Designing an antibody against a cubilin CUB domain

A phenylalanine sits in a surface loop of a CUB domain from human cubilin, offering an aromatic ring among largely polar neighbours. This domain is our target, and the binder is an antibody Fv.

The target sequence: CGGVFNFSSGIITSPAYSYADYPNDMHCLYTITVSDDKVIELKFSDFDVVPSTSCSHDYLAIYDGANTSDPLLGKFCGSKRPPNVKSSNNSMLLVFKTDSFQTAKGWKMSFRQT

The starting antibody: VH: EVQLVQSGAEVKKPGSSVKVSCKASGGTSSFLGVSWVRQAPGQGLEWMGGIFNNGDTTNYAQKFQGRVTITADESTSTAYMELSSLRSEDTAVYYCAREDRPTSKPTASWGQGTLVTVSS VL: NFMLTQPHSVSESPGKTVTISCTRSSGDETLNYVYWYQQRPGSAPTTVIYRNDKRPSGVPDRFSGSIDSSSNSASLTISGLKTEDEADYYCQSADLDRKVLVFGGGTKLTVL

Predicted starting complex, target first:
């Protein structure tokens, strides 16, 4: 799972999106890189990740840069669609982590440079 | 739509064991969970345990840990619950409940129930 | 161990709307998915809501579910009440840390 996305726009989904729940015990990394003089905007069309306190079980975390040491833009779980997320530079890292108990439909999002 | 058919009623003596079956038909080959839930006379629903994610994980309520064993047989689409060291307070209707992998219309079904009577 | 608290009973007239609550007793953990089950006397339960707000095939759209994260509670709402809706209703959620499922105590709905 995961991937490297070196495009001006695209669509990313959680594993098995639309035909099954996402699997347990996933750790998926999605790296987005756009043109040097551009930034990245994410828009979610669907989001359903098992809710938990502080998203401590299943979550999608979004970082402003290519590394988990870069600033956290947001950490999301639950069934409420996240707001649009915008990077400060030309790269973004998404981390989708799931635990060993309970699953959900997952998520679908588009990204574009702007 | 998934249909769940459970094995018939049983009368048991204290100290014995019972094994209840739950056969699925019309569902997918995969499941998100199969739970066993009991209901004593005049009481509410009580979760005993379940087998999840096509059998990858089995969990039990603490109250039943050590007395209950839940298994599934994929070739027959049948789940089983075995409760040992039976007591009179185990007299209840035992239900299976199953949730299948979602498609456009995911299913969530209950069996008809199995009465287990424990009497001396 | 957390508990799910439901009112013991509720009543309302045919054609009206009723809401049945389900509140997690331990305030530290967020409710995750909530399921709602209907049980008529002498019958097996049936699922009327799964995963907070979704209806299985065959369940009328007058049944709806919701979650309120601020009060750590769930609600089952039944509009256009019919006499056939008279039943016991149970909520169920998960304890993700202990990896177990938890049922509420049940609510008897009377349609007068």
């Amino acid at each position: 799972c995961g991937g490297v996305f070196n495009f001006s726009s695209g669509i990313i989904t959680s594993p098995a999106y639309s035909y099954a729940d996402y699997p347990n015990d996933m750790h998926c990394l999605y790296t987005i890189t756009v043109s040097d003089d551009k930034v990245i905007e994410l828009k979610f069309s669907d989001f359903d990740v098992v809710p938990s306190t502080s998203c401590s079980h299943d979550y999608l975390a979004i970082y402003d840069g290519a590394n988990t040491s870069d600033p956290l833009l947001g950490k999301f779980c639950g069934s409420k669609r996240p707001p649009n997320v915008k990077s400060s530079n030309n790269s973004m890292l998404l981390v989708f982590k799931t635990d060993s108990f309970q699953t959900a439909k997952g998520w679908k999002m588009s990204f574009r440079q702007t | 739509e998934v249909q769940l058919v459970q094995s018939g009623a049983e009368v048991k003596k204290p100290g014995s064991s019972v094994k209840v079956s739950c056969k699925a038909s019309g569902g997918t080959s995969s499941f998100l969970g199969v739970s066993w839930v009991r209901q004593a006379p005049g009481q509410g629903l009580e979760w005993m345990g379940g087998i999840f994610n096509n059998g990858d994980t089995t969990n039990y309520a603490q109250k039943f840990q050590g007395r209950v064993t839940i298994t599934a047989d994929e070739s027959t689409s049948t789940a089983y619950m075995e409760l040992s060291s039976l007591r009179s307070e185990d007299t209840a209707v035992y239900y299976c409940a199953r949730e299948d992998r979602p498609t456009s219309k995911p299913t969530a079904s209950w069996g008809q129930g199995t009465l287990v009577t424990v009497s001396s | 161990n957390f508990m799910l608290t439901q009112p013991h009973s509720v009543s309302e007239s045919p054609g009206k709307t009723v809401t049945i609550s389900c509140t997690r007793s331990s305030g530290d953990e967020t409710l995750n998915y909530v399921y709602w089950y209907q049980q008529r006397p002498g019958s097996a339960p049936t699922t009327v809501i799964y995963r907070n707000d979704k209806r299985p095939s065959g369940v009328p759209d007058r049944f709806s579910g919701s979650i309120d994260s601020s009060s750590n509670s769930a609600s089952l709402t039944i509009s256009g009440l019919k006499t056939e809706d008279e039943a016991d209703y149970y909520c169920q959620s998960a304890d993700l840390d202990r990896k177990v499922l938890v049922f509420g105590g049940g609510t008897k709905l009377t349609v007068l």

Every structure here, and every gain, loss or tie, is computed rather than measured. Numbering runs sequentially along each chain, not by an antibody scheme, and binder residues are marked heavy or light.

At the start, that phenylalanine, target F101, lies against heavy F52, light L96 and light K99. CDR-L1 meets the target loop from D48 to T53, while light R51 forms a salt bridge with target D21. Each step alters the parent sequence, meaning the best design so far.

With light A94V, would the antibody be predicted to hold the target more firmly? No, far less firmly. In CDR-L3, the alanine rests against target Q102. The valine variant yields no reliable pose, so crowding by its branched side chain is only a guess. The alanine stays.

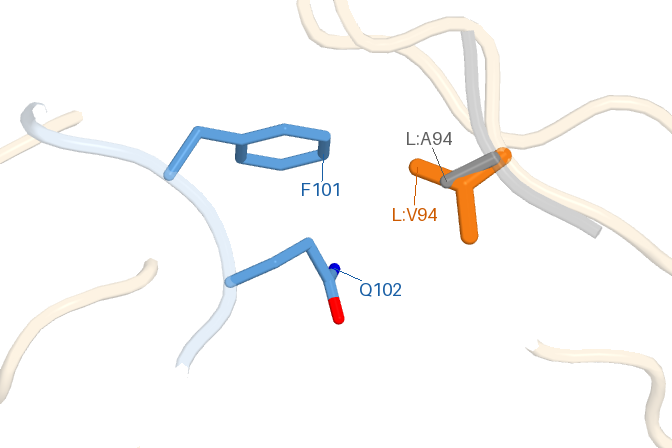
Light A94V beside target F101 and Q102, with the old side chain gray, the new one orange and target residues blue. These views use one predicted model apiece and draw its polar contacts as dashes; the text follows the consensus of the predictions, so the two can differ.

What is your verdict on light N32V/Y33S: tighter, looser or the same? About the same, by prediction, so the parent stands. In CDR-L1, light N32 touches target P51, while light Y33 hydrogen-bonds to target D48 and lies against V50, P51 and A104. The variant docks differently: the valine has no lasting partner, and the serine meets target A20 and the backbone of D21. The new pose may make up for the lost contacts.

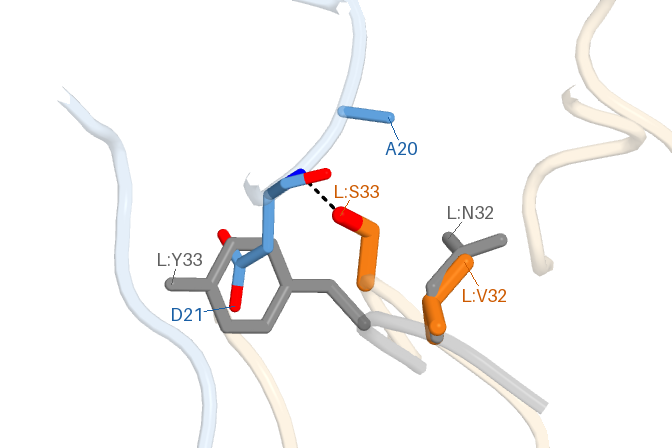
Light N32V/Y33S with target A20 and D21, the old binder superimposed on the new pose.

Which should bind more strongly, the parent or heavy T103N/light T30D? The variant is predicted to be stronger, and it becomes the parent sequence. In CDR-H3, heavy N103 brushes target S18 and Y19, where the threonine has no stable contact. In CDR-L1, light D30 keeps a backbone hydrogen bond to target T53 but gives up packing on S52, and light D28 loses its own bond to target T53. These contacts hardly explain the gain, and neither substitution can take sole credit.

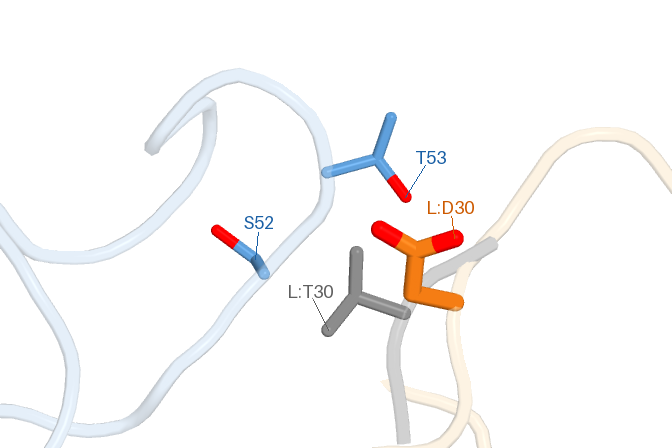
Light T30D beside target S52 and T53.

True or false: light N32G changes predicted binding very little? True, and the parent is retained. Glycine only grazes target P51, against which the asparagine rests. Elsewhere, heavy N53 and N103 gain hydrogen bonds while some packing disappears. This side chain appears dispensable.

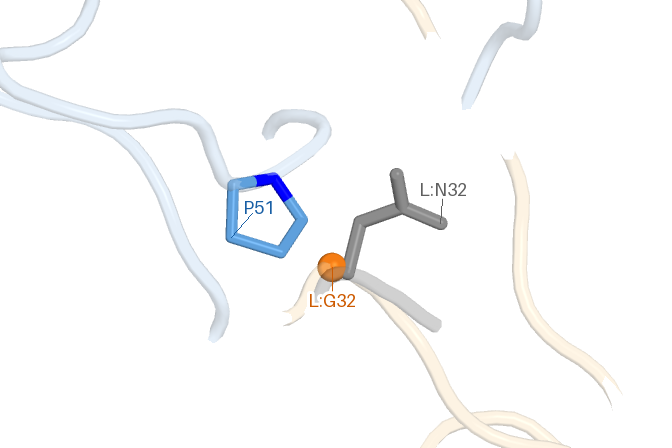
Light N32G beside target P51.

Would heavy L32H give a firmer modelled hold? Yes, slightly, and it is carried forward. This CDR-H1 leucine presses against target D21, whereas histidine only skims target D21 and T103. Heavy N53 gains a hydrogen bond to target N24, and heavy S104 bonds to the backbone of target A20 and D21, though some CDR-L3 packing is lost. A polar residue plausibly suits the neighbourhood of a carboxylate better than leucine does.

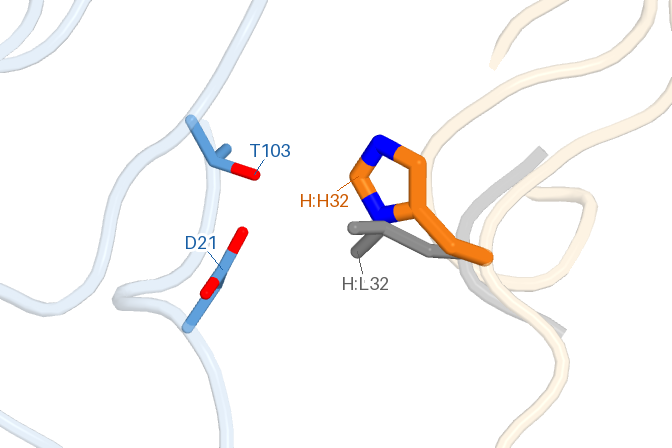
Heavy L32H beside target D21 and T103.

Is heavy H32N tighter, looser or the same? Slightly tighter in the prediction, making it the new parent. Asparagine exchanges the histidine's faint contacts for an equally faint one with target N24. Heavy N53 settles against target S100, but several hydrogen bonds vanish elsewhere, so the contacts offer no clear explanation.

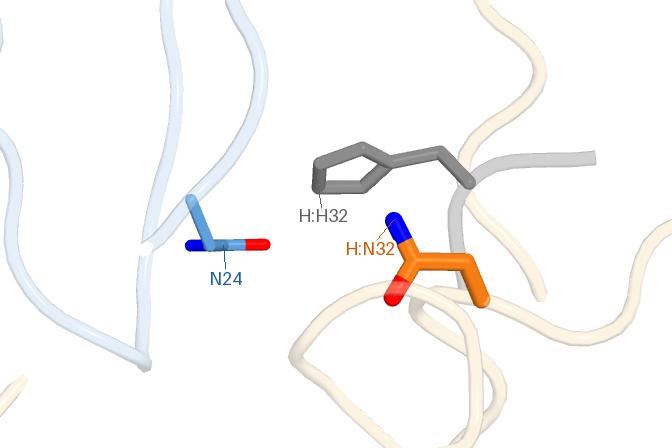
Heavy H32N with target N24, the old binder superimposed on the new pose.

How does light D97Y rank against the parent? The parent is predicted to bind far more strongly and is kept. The CDR-L3 aspartate hydrogen-bonds to target H57, while tyrosine merely leans on it. Light E29 also loses its bond to target T53, although heavy N53 finds new ones. A compact carboxylate probably partners this histidine better than a bulky ring can.

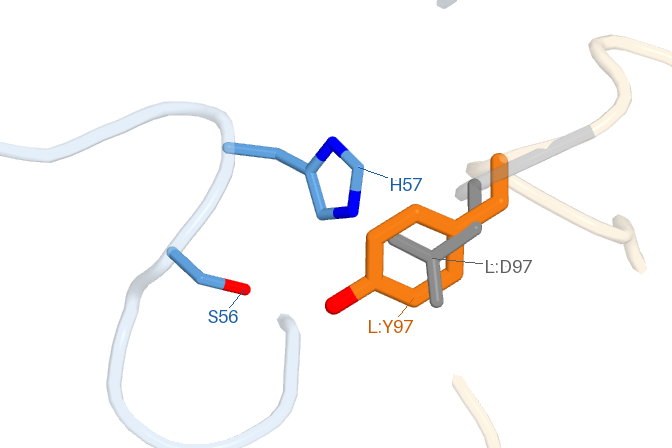
Light D97Y beside target S56 and H57.

True or false: on the present parent, light A94V makes little difference? False; computed binding deteriorates sharply, and the substitution is dropped. The alanine now contacts target F101, whereas valine contacts target Q102. The heavy chain gains hydrogen bonds, but CDR-L1 loses contacts with target P51 and T53. The same result in both backgrounds suggests that there is little spare room here.

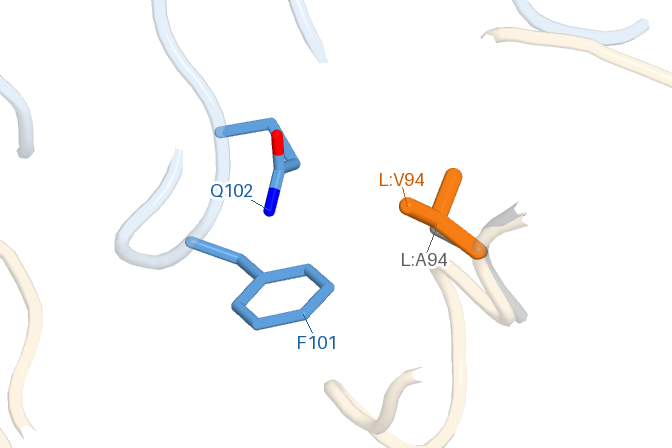
Light A94V beside target F101 and Q102.

Would heavy R101V be expected to strengthen the hold? No, it weakens the predicted hold, so arginine remains. This CDR-H3 arginine lies against target D21 and forms a salt bridge with it. Valine has neither the charge nor the reach, and it ends up against target K108 in a different pose. The charge pair may help set the antibody's orientation.

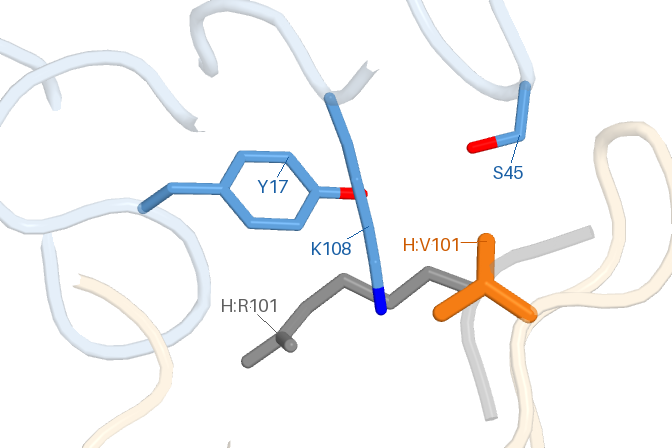
Heavy R101V with target Y17, S45 and K108, the old binder superimposed on the new pose.

What is your call on heavy S104Y: tighter, looser or unchanged? Essentially unchanged, as modelled, and the parent stays. Like the CDR-H3 serine, tyrosine hydrogen-bonds to the backbone of target S18, and it adds packing against target S18 and K105. Its neighbours gain contacts too, so a larger interface need not mean better predicted binding.

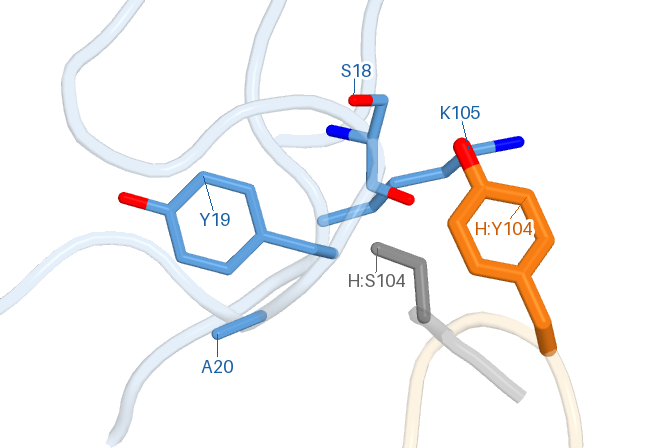
Heavy S104Y beside target S18, Y19, A20 and K105.

Between heavy N53S and the parent, which is the stronger predicted binder? Neither; they look equivalent, and we keep the parent. In CDR-H2, both residues make a backbone hydrogen bond with target N24, touch target N24 and S100, and bond to target D25. The smaller polar side chain seems able to do the same job.

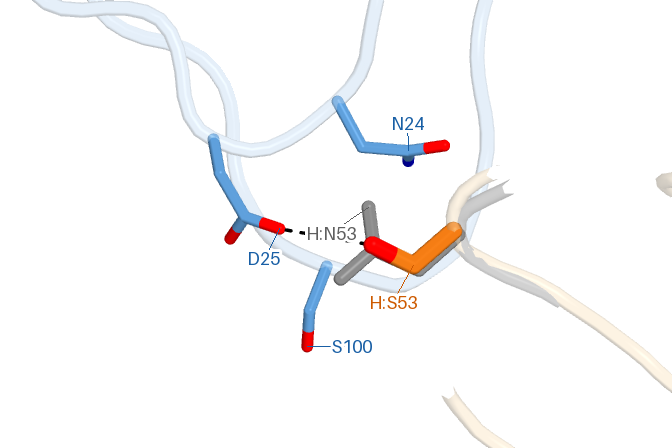
Heavy N53S beside target N24, D25 and S100.

True or false: light K99I leaves binding much as it is? False; predicted binding weakens, and lysine is retained. This CDR-L3 lysine both lies against target F101 and hydrogen-bonds to target S100. Isoleucine preserves only the packing, and light L96 loses touch with target V50 and S52. Despite new heavy-chain contacts, the position appears to prefer a hydrocarbon stem with a polar tip.

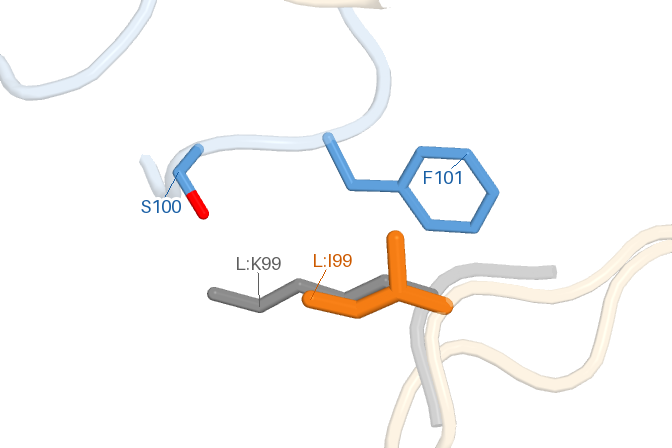
Light K99I beside target S100 and F101.

With heavy N53K/light D95F, would the modelled grip be firmer? No, it is far weaker, and neither substitution is kept. Lysine loses the asparagine's contacts with target N24, D25 and S100. In CDR-L3, phenylalanine loses the aspartate's glancing contact with target F101. Neither newcomer finds a steady partner, and because they arrive together we cannot divide the blame.

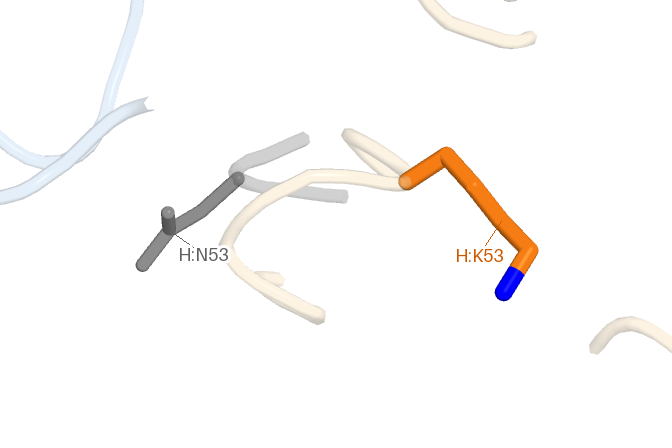
Heavy N53K, the old binder superimposed on the new pose, with no target residue near enough to draw.

How would you judge light Y33N: tighter, looser or the same? Much looser, by prediction, so the parent continues. Asparagine is probably too short to reach target D48 while covering target V50, P51 and A104 as tyrosine does. No dependable pose emerges to test that idea.

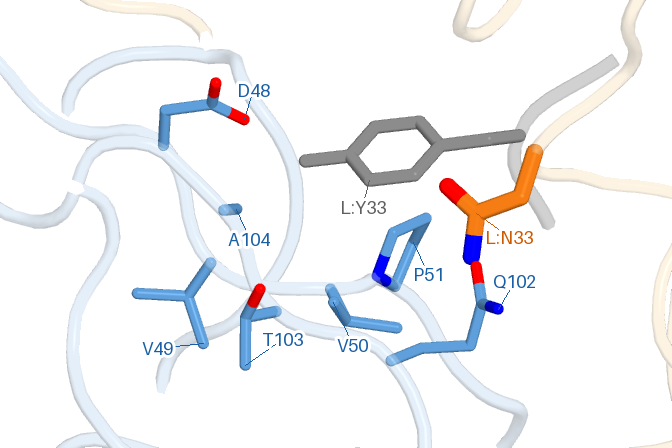
Light Y33N beside target D48 to P51 and Q102 to A104.

Which ranks higher in predicted binding, heavy S104I or the parent? Neither, so serine stays. Isoleucine replaces the hydrogen bond to the backbone of target S18 with packing on that residue. Meanwhile, heavy R101 bonds to target T103, and light K54 forms a salt bridge with target D48. With serine, tyrosine and isoleucine all comparable, this position looks permissive.

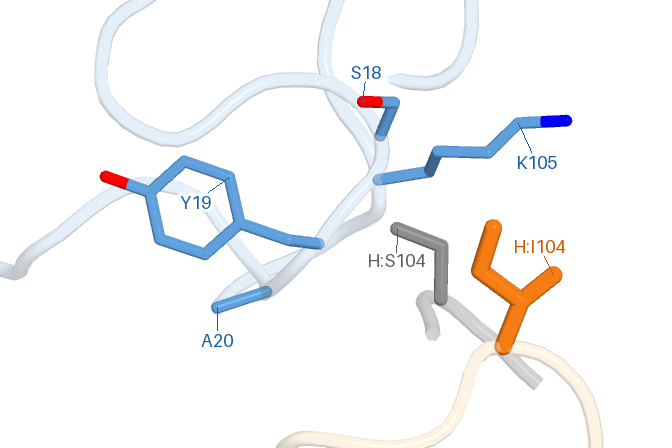
Heavy S104I beside target S18, Y19, A20 and K105.

True or false: light Y33D has little effect? False; computed binding falls steeply, and tyrosine remains. Of the ring's contacts, aspartate keeps only target P51, and the salt bridge from light R51 to target D21 also goes. Repulsion from target D48 may contribute, but neutral asparagine fares badly too, which points to loss of the tyrosine itself. The earlier tie with serine involves a second substitution and a different pose.

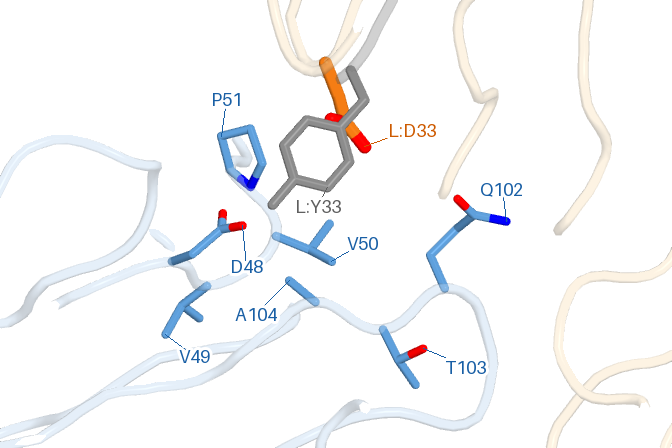
Light Y33D beside target D48 to P51 and Q102 to A104.

Would heavy N103G be predicted to hold on more firmly? No, less firmly, and it is set aside. The asparagine only brushes target S18 and Y19, while glycine makes a main-chain hydrogen bond with the backbone of target Y19. Contacts elsewhere are both gained and lost, leaving the decline unexplained, though glycine may make CDR-H3 too flexible.

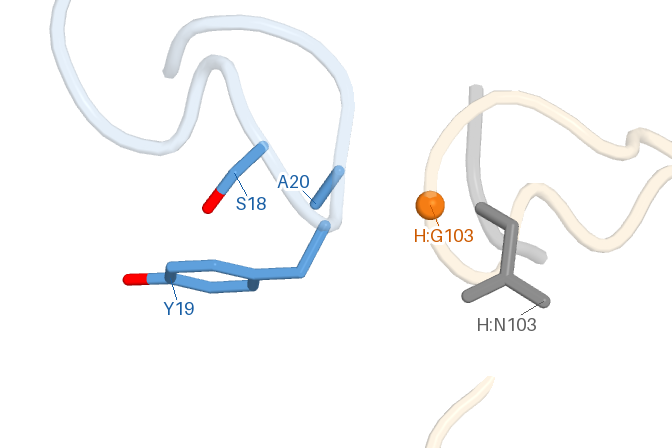
Heavy N103G beside target S18, Y19 and A20.

The best design overall carries heavy L32N/T103N and light T30D. It is predicted to bind far better than the starting antibody, with moderate confidence in the modelled interface.

Its sequence: VH: EVQLVQSGAEVKKPGSSVKVSCKASGGTSSFNGVSWVRQAPGQGLEWMGGIFNNGDTTNYAQKFQGRVTITADESTSTAYMELSSLRSEDTAVYYCAREDRPNSKPTASWGQGTLVTVSS VL: NFMLTQPHSVSESPGKTVTISCTRSSGDEDLNYVYWYQQRPGSAPTTVIYRNDKRPSGVPDRFSGSIDSSSNSASLTISGLKTEDEADYYCQSADLDRKVLVFGGGTKLTVL

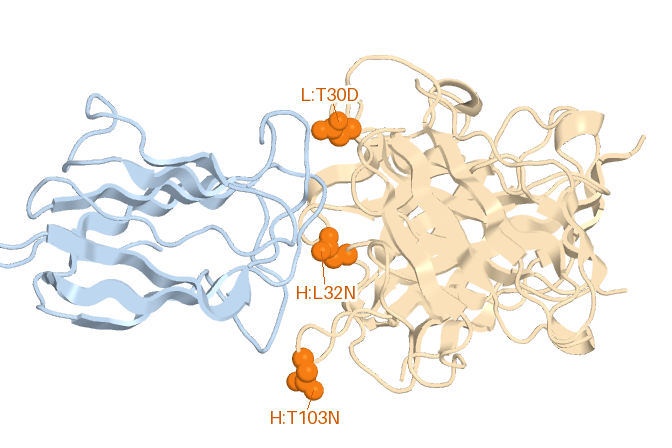
The whole final complex, with the target pale blue, the binder pale orange and the side chains that differ from the start as orange spheres.

What, then, does this target want? Around target F101, the predictions favor a small residue at light 94 and a lysine at light 99 that can both pack and hydrogen-bond. Heavy F52 and light L96 complete that enclosure, though neither is varied here. In this pose, the predictions also favor tyrosine at light 33 against target D48, V50, P51 and A104, aspartate at light 97 facing target H57, and arginine at heavy 101, which joins light R51 in pairing with target D21.

Around that core, modest polar residues do well in the models: asparagine at heavy 32, asparagine or serine at heavy 53, and heavy N103 together with light D30. Heavy 104 and light 32 leave room for variation. The changes to avoid are valine at light 94, asparagine or aspartate at light 33, glycine at heavy 103, the pair heavy N53K/light D95F, and trading the charged side chains at heavy 101, light 97 or light 99 for ones that offer the target only packing.